# Designing a nanobody against single-stranded DNA-binding protein

The target is single-stranded DNA-binding protein from Gammaproteobacteria.

Target sequence: MDIQVEIESNEVTIKSGNSARTGKPYQIREQKAYVTLPGQKYPQNIKVTLDDNAAPYAPGLYTVGPDSFFVGRFEDLQMRLRLVPLAKQVVRAAS

Starting nanobody, numbered sequentially like the target: QVQLVESGGGLVQPGRSLRLSCAASGYPVSIYSAAWYRQAPGKQRELVASILRTGGTLYADSVKGRFTISRDNGKNTVYLQMNSLKPEDTAVYYCNVGSFNYWGQGTQVTVSS

A model of the two together, with the target as the first chain:
């Protein structure tokens, strides 16, 4: 079962400040998106964090790309959404 | 419980038009995105058109300018208007609503002289 993510706007929200841990300035760029998780009836709002200098995702339908997953510093599997446009991938047969 | 029923397919000559319908029951299409996919024999299922919750539309390059996706929230139905049909449009067409991965049995479109 694929997870489908909808981007409705190219609007970007910027959060900035200084890290309490390091004292260094930070900037986080986010887009609003919607997802309907397995077993849930209604879409839920989520935030997608953009990589530094990355262009915003255009409005459209997406899936979670494999580059979303990485190994964290404590050898745990972590994720940061990296969306892939639905039109540019092989769509699995209906299940 | 959600059900999707596709209809409107058939055998048509090149250059003609068809309008596909996807009637949803127990499921308000207005709160989700919707899409049409197609699958020709021996090929993978491909996205043809999508309509976002906001009403924005997106099309595969192969159908741009010829196909139009729309929906009627009062009838809980999603449409695909297919104009200027070509033999390469021959496929079973499926609708999909949201990310529930619900698929009907599809409706056959055959474009042949």
């Amino acid at each position: 079962m694929d997870i489908q993510v909808e981007i409705e706007s190219n609007e970007v929200t910027i959060k900035s400040g200084n890290s309490a841990r390091t004292g260094k300035p930070y900037q986080i760029r986010e887009q609003k998106a919607y997802v309907t998780l397995p077993g849930q009836k209604y879409p839920q709002n989520i935030k997608v964090t953009l990589d530094d200098n990355a262009a915003p995702y255009a409005p459209g339908l997406y899936t979670v790309g494999p580059d979303s997953f990485f190994v964290g510093r404590f050898e745990d599997l972590q994720m940061r959404l990296r969306l892939v446009p639905l039109a540019k991938q092989v769509v699995r047969a209906a299940s | 419980q959600v059900q999707l029923v596709e209809s409107g397919g058939g055998l048509v000559q090149p250059g003609r038009s068809l309008r596909l319908s996807c009637a949803a029951s127990g499921y308000p299409v207005s709160i989700y995105s919707a899409a049409w996919y197609r699958q020709a024999p021996g090929k993978q299922r491909e996205l043809v058109a999508s309509i976002l919750r906001t009403g924005g539309t997106l099309y595969a390059d192969s159908v741009k300018g010829r196909f139009t996706i729309s929906r009627d929230n009062g009838k809980n139905t999603v449409y695909l208007q297919m104009n200027s049909l070509k033999p390469e449009d021959t496929a079973v067409y499926y609708c999909n609503v949201g990310s529930f991965n619900y698929w009907g049995q599809g409706t056959q479109v055959t474009v042949s002289s």

All structures and effects on binding here are a prediction model's presumably reasonable guesses, not measurements.

## Design 1

What happens when the binder takes Tyr32 to Leu in CDR1, with Leu52 to Met and Leu58 to Arg in CDR2?

Prediction: This is expected to be a much weaker binder than the start. Originally, Tyr32 hydrogen-bonds to the backbone of target Lys41, Leu52 nestles against target Glu6, Pro59, Gly60 and Leu61, and Leu58 meets Gly60. The variant cannot be placed reliably, and no single replacement can be blamed.

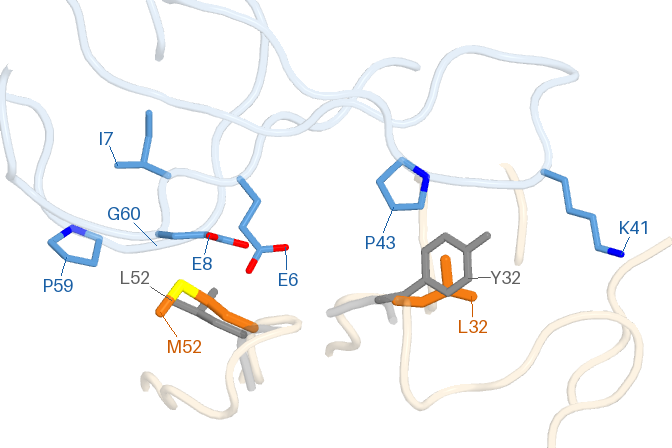
Leu52 to Met and Tyr32 to Leu near target Glu6, Lys41 and Pro59, with old side chains gray, new ones orange and target residues blue. Throughout, dashed lines are the polar contacts of just the one model drawn; a bond that most other predictions lack is treated as absent in the text.

## Design 2

How does the starting binder respond to Ile31 to Asn in CDR1 and Phe100 to Gln in CDR3?

Prediction: A much weaker binder is expected. Before replacement, Ile31 rests against target Tyr42, while Phe100 has no lasting contact. Making both polar may remove useful hydrophobic surface, but there is no dependable pose to check.

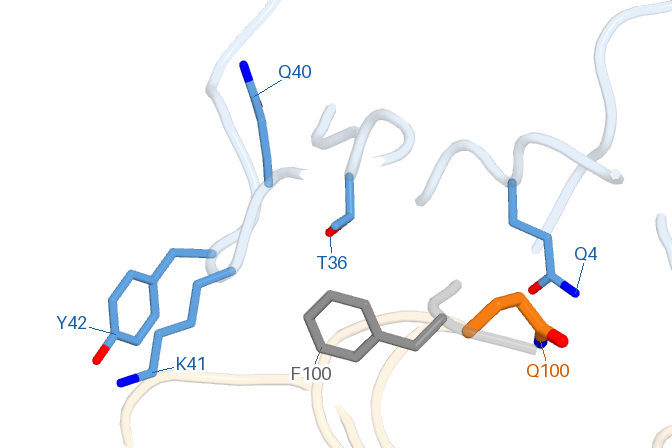
Phe100 to Gln, with target Gln4, Thr36 and Tyr42.

## Design 3

What follows from Leu52 to Asn and Thr54 to His in CDR2?

Prediction: The pair is expected to give a much weaker binder than the start. Its placement is uncertain. Polar asparagine may poorly suit the target's Pro59 to Leu61 patch, and histidine may crowd target Glu8 where threonine fitted.

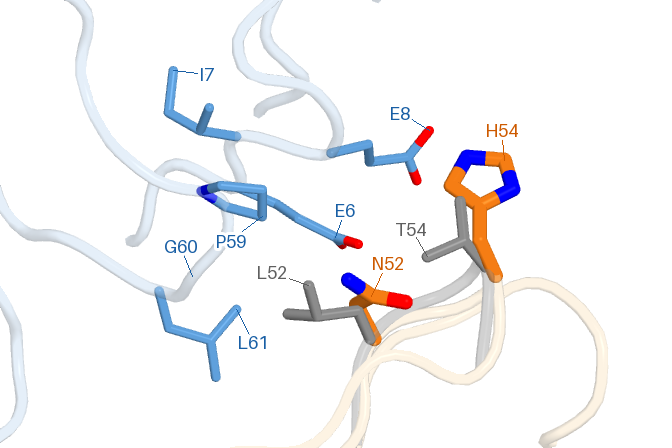
Leu52 to Asn and Thr54 to His, laid onto the earlier pose, with target Glu8, Pro59 and Leu61.

## Design 4

What does Ser99 to Tyr do in CDR3?

Prediction: It is expected to make a weaker binder than the start. Serine only grazes target Gln4 and Thr36. There may be too little room for a ring, though the variant's binding geometry is unresolved.

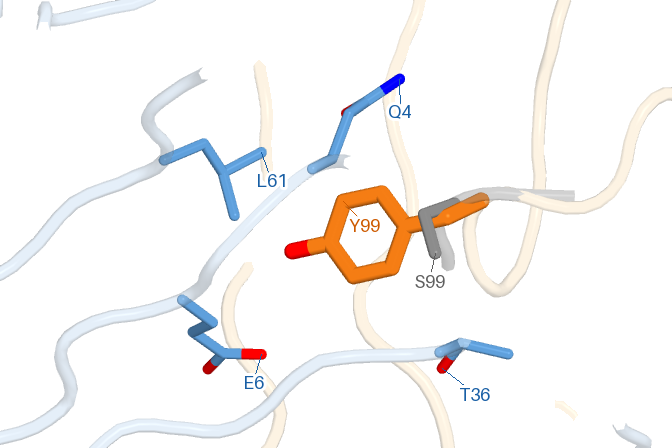
Ser99 to Tyr near target Gln4 and Thr36.

## Design 5

How does Thr54 to Asn in CDR2 fare?

Prediction: This design is expected to be a stronger binder, and becomes the best design so far. Asparagine keeps threonine's contact with target Glu8 and adds a hydrogen bond to its backbone, a plausible source of the gain. The binder also moves, bringing its Phe100 against target Ile3 and its Ser33 off target Leu61.

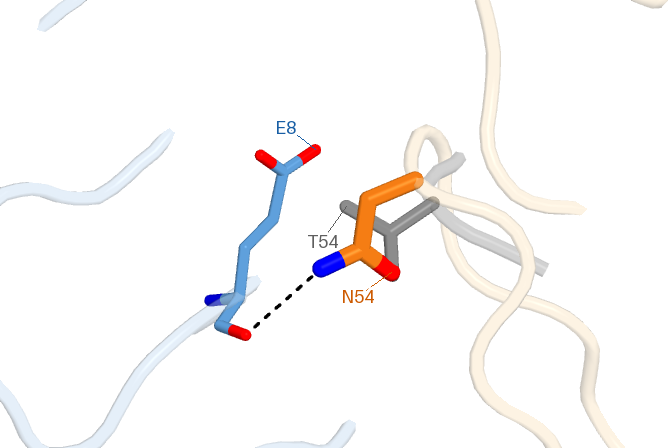
Thr54 to Asn beside target Glu8.

## Design 6

Building on Design 5, what comes of Asn54 to Ala in CDR2 and Gly98 to Tyr in CDR3?

Prediction: Expect a much weaker binder. No trustworthy pose emerges. Alanine has no amide to offer the backbone of target Glu8, and tyrosine may clash where glycine skims target Gln4 and Thr36. Either could be responsible.

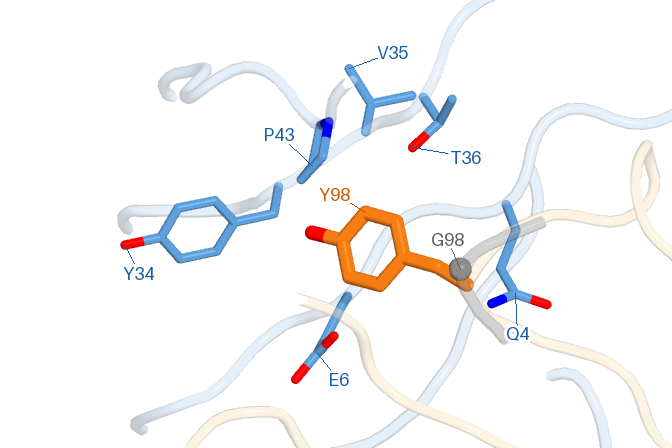
Gly98 to Tyr near target Gln4, Tyr34 and Thr36.

## Design 7

What is the effect of Asn101 to Gly in CDR3?

Prediction: The result is expected to be a weaker binder than Design 5. A faint contact with target Pro38 disappears and the binder repositions. Its Ser99 reaches target Gln4, but its Ser33 loses a hydrogen bond there, and its Phe100 leaves target Gln4 and Leu86. Glycine's flexibility may unsettle the loop.

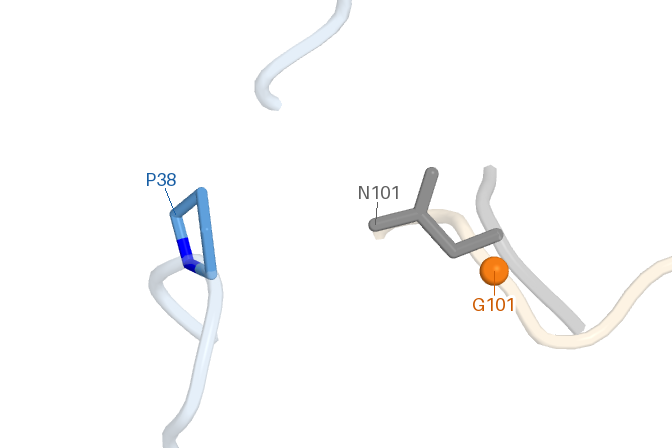
Asn101 to Gly near target Pro38.

## Design 8

What about Tyr32 to His in CDR1 together with Gly56 to Arg in CDR2?

Prediction: A stronger binder is expected, and both replacements join Asn54 in the best design so far. Like tyrosine, histidine bonds to the backbone of target Lys41 and touches Pro43, but it also meets target Tyr42. Arginine's long side chain reaches target Pro59, where glycine had no stable partner. Either addition may help.

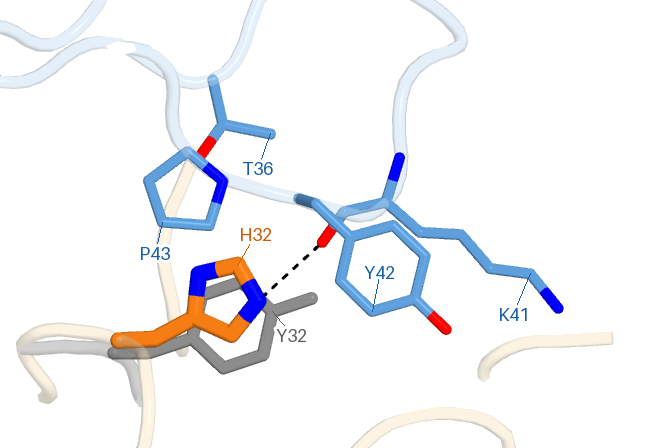
Tyr32 to His with target Lys41, Tyr42 and Pro43.

## Design 9

How does Design 8 respond to Leu58 to Asn in CDR2 and Asn101 to Ala in CDR3?

Prediction: It is expected to become a weaker binder. Position 58 still skims target Pro59 and Gly60, while alanine gives up light contacts around target Pro38. The hydrogen bond to the backbone of target Lys41 passes from binder His32 to Tyr27, and binder Phe100 leaves target Ile3. This comparison cannot separate the replacements.

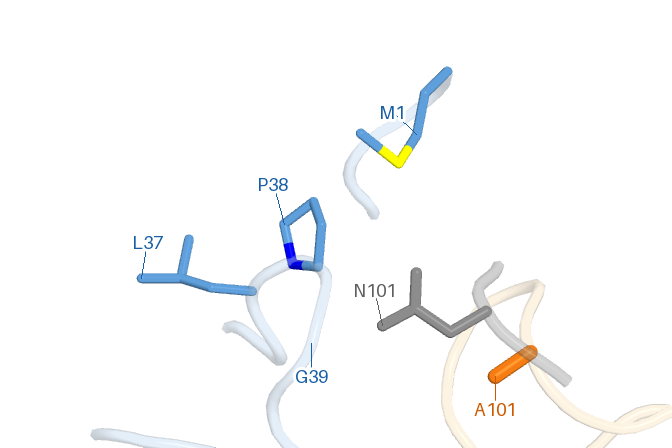
Asn101 to Ala near target Met1, Leu37, Pro38 and Gly39.

## Design 10

What does Leu58 to Asn do alone?

Prediction: This too is expected to be a weaker binder than Design 8, so the replacement could account for the previous result. Both side chains merely brush target Pro59 and Gly60, and binder Phe100 gains contact with target Val91. The contacts do not explain the decline.

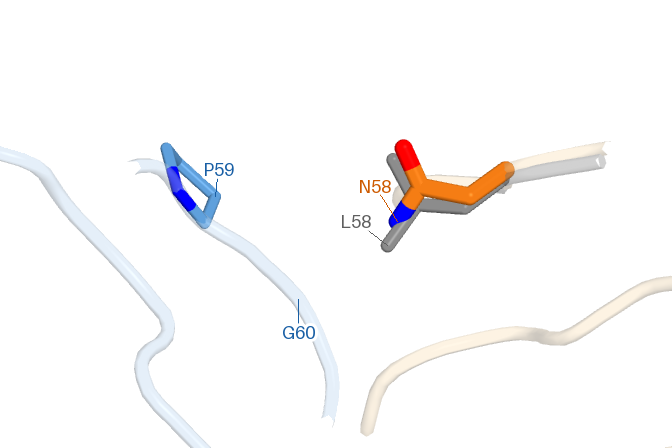
Leu58 to Asn beside target Pro59 and Gly60.

## Design 11

What happens with Leu52 to Ser and Arg53 to Gly in CDR2, plus Phe100 to Thr in CDR3?

Prediction: A much weaker binder than Design 8 is expected. Arg53 had formed a salt bridge with target Glu8 and a hydrogen bond with Tyr34. Leu52 had covered the target's Pro59 patch, and Phe100 its Asp2 to Gln4 stretch and Leu86. Smaller residues probably cannot fill these roles, though the new pose is unreliable.

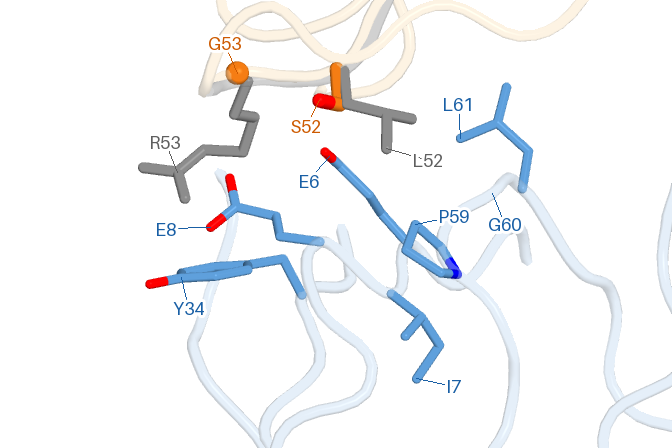
Leu52 to Ser and Arg53 to Gly, laid onto the earlier pose, with target Glu6, Glu8, Tyr34 and Leu61.

## Design 12

How do Asn96 to Asp, Phe100 to Tyr and Asn101 to Glu act together in CDR3?

Prediction: They are expected to yield a much weaker binder than Design 8. Position 96 still grazes target Gln4, and Glu101 gains a hydrogen bond to the backbone of target Gly39. Tyr100, however, loses phenylalanine's close packing. That loss may matter, as may adding negative charges near the target's acidic Asp2 and Glu6.

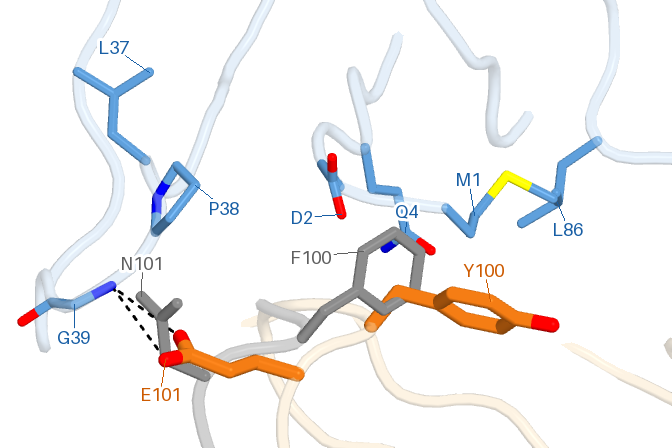
Phe100 to Tyr and Asn101 to Glu with target Asp2, Gln4, Gly39 and Leu86.

## Design 13

What does Asn101 to Ala do alone?

Prediction: This is expected to be about as strong a binder as Design 8, which stays the best design so far. Light contacts around target Pro38 give way to a light one with Ala94, suggesting that the amide is dispensable. New contacts elsewhere, including a hydrogen bond from binder His32 to target Thr36, bring no clear benefit.

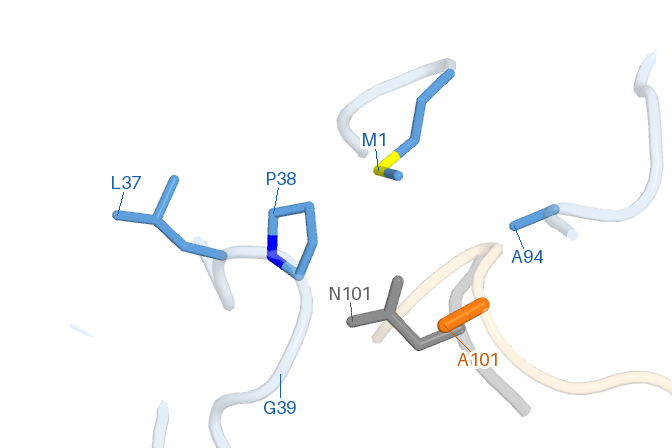
Asn101 to Ala with target Pro38, Gly39 and Ala94.

## Design 14

What follows from Asn54 to Tyr in CDR2?

Prediction: Expect a much weaker binder than Design 8. Tyrosine still touches target Glu8 and bonds to it through the binder's main chain, but asparagine's bond to the Glu8 backbone is gone. Binder Arg53 also loses its salt bridge to Glu8. The bulky ring probably disrupts this polar network.

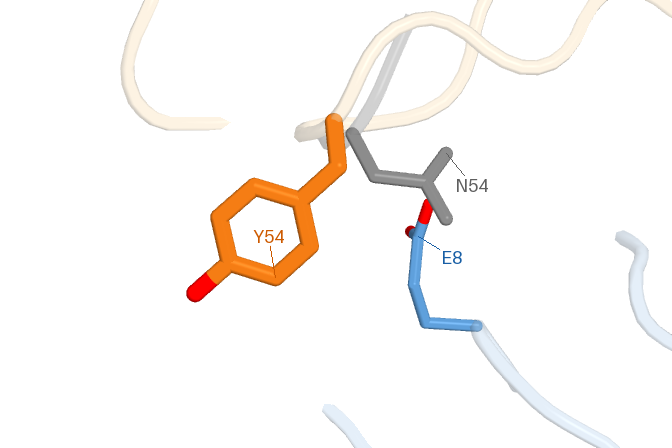
Asn54 to Tyr beside target Glu8.

## Design 15

How does Asn96 to Leu in CDR3 fare?

Prediction: It is expected to produce a much weaker binder than Design 8. Leucine presses against target Gln4, which asparagine only brushed, and the binder shifts. Despite new hydrogen bonds elsewhere, binder Phe100 comes away from target Gln4 and Leu86. The local gain may cost more valuable packing.

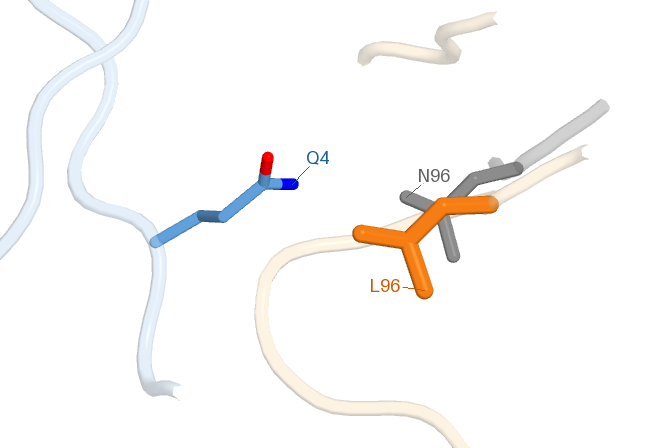
Asn96 to Leu beside target Gln4.

## Design 16

What if Ser33 to Ala in CDR1 accompanies Leu58 to Asn in CDR2?

Prediction: A weaker binder than Design 8 is expected. Alanine trades serine's hydrogen bond with target Gln4 for a main-chain bond to target Glu6 and packing against Glu6 and Leu61. Position 58 remains peripheral. Since Leu58 to Asn is unfavorable alone, alanine need not be at fault.

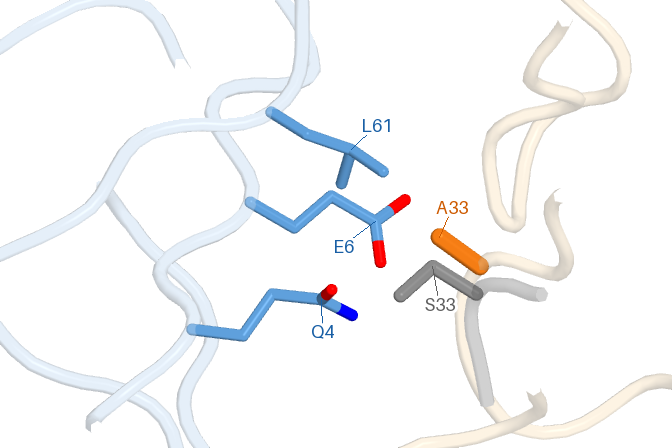
Ser33 to Ala with target Gln4, Glu6 and Leu61.

## Design 17

What is the effect of Ser99 to Leu in CDR3?

Prediction: This is expected to be a much weaker binder than Design 8. Serine sits against target Thr36, whereas leucine only grazes target Lys41 in an altered pose. Together with the tyrosine result, this suggests limited space.

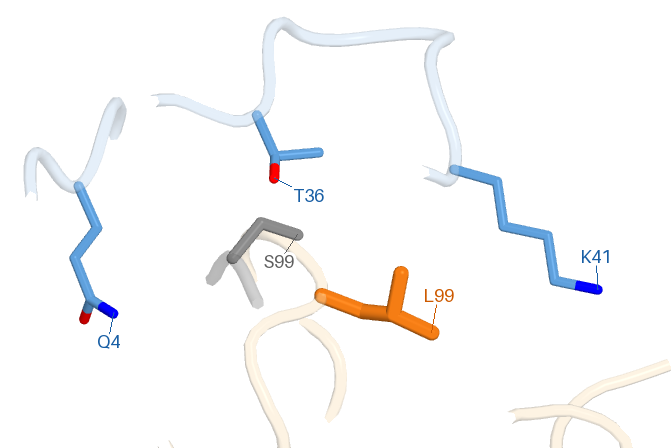
Ser99 to Leu near target Gln4, Thr36 and Lys41.

## Design 18

What comes of Ser33 to Ala in CDR1, with Phe100 to Leu and Asn101 to Ala in CDR3?

Prediction: The combination is expected to be a stronger binder than Design 8, and is kept. Ala33 rests against target Glu6 in place of serine's bond to Gln4. Leu100 gives up target Ile3 and Gln4, retains Asp2 and Leu86, and adds a backbone-to-backbone hydrogen bond with Asp2, which Ala101 lightly touches. Binder Trp103 gains contact with target Val91 and Ala94. Smaller nonpolar residues may let the loops settle closer, but no single replacement can be credited.

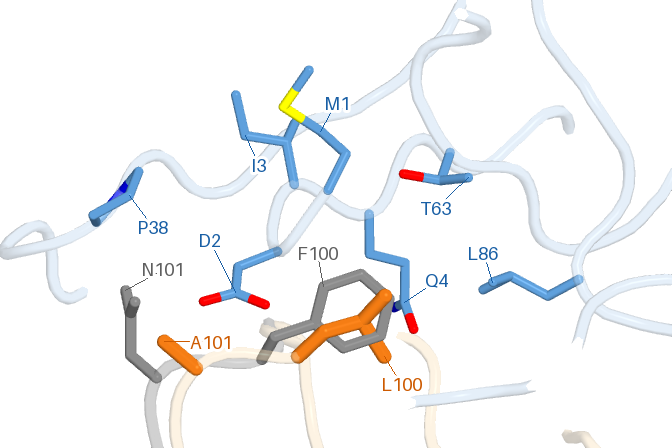
Phe100 to Leu and Asn101 to Ala with target Asp2, Gln4 and Leu86.

## What this target wants from a binder

Design 18 is the best overall and is expected to be a much stronger binder than the start. It carries Tyr32 to His, Ser33 to Ala, Thr54 to Asn, Gly56 to Arg, Phe100 to Leu and Asn101 to Ala, and its interface is predicted with confidence.

Final sequence: QVQLVESGGGLVQPGRSLRLSCAASGYPVSIHAAAWYRQAPGKQRELVASILRNGRTLYADSVKGRFTISRDNGKNTVYLQMNSLKPEDTAVYYCNVGSLAYWGQGTQVTVSS

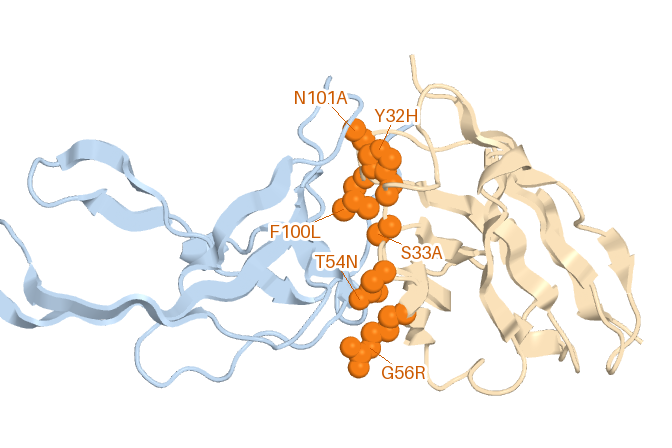
The whole final complex, with the target pale blue, the binder pale orange and side chains that differ from the start as orange spheres.

In CDR2, the predictions favor hydrophobic Leu52 on the target's Pro59 to Leu61 patch, positive Arg53 paired with target Glu8, and a compact amide at 54 bonding to the Glu8 backbone. Arg56 extends the contact with target Pro59. Of these preferences, only Asn54 is tested in isolation.

In CDR1, they favor Ile31 and a hydrogen-bonding ring at 32 against target Lys41 to Pro43, with a small residue at 33. In CDR3, they favor small Ser99 and a nonpolar residue at 100 reaching target Asp2 and Leu86, while 101 tolerates alanine. The binder's unchanged framework residues Tyr37, Gln44, Arg45, Leu47 and Trp103 cover nonpolar target residues between Leu86 and Ala94.

The predictions disfavor bulky side chains at binder positions 54 and 99, leucine at 96, asparagine at 58 and glycine at 101. Combinations that make 52 or 100 more polar, or add acidic residues to CDR3, are also expected to give much weaker binders.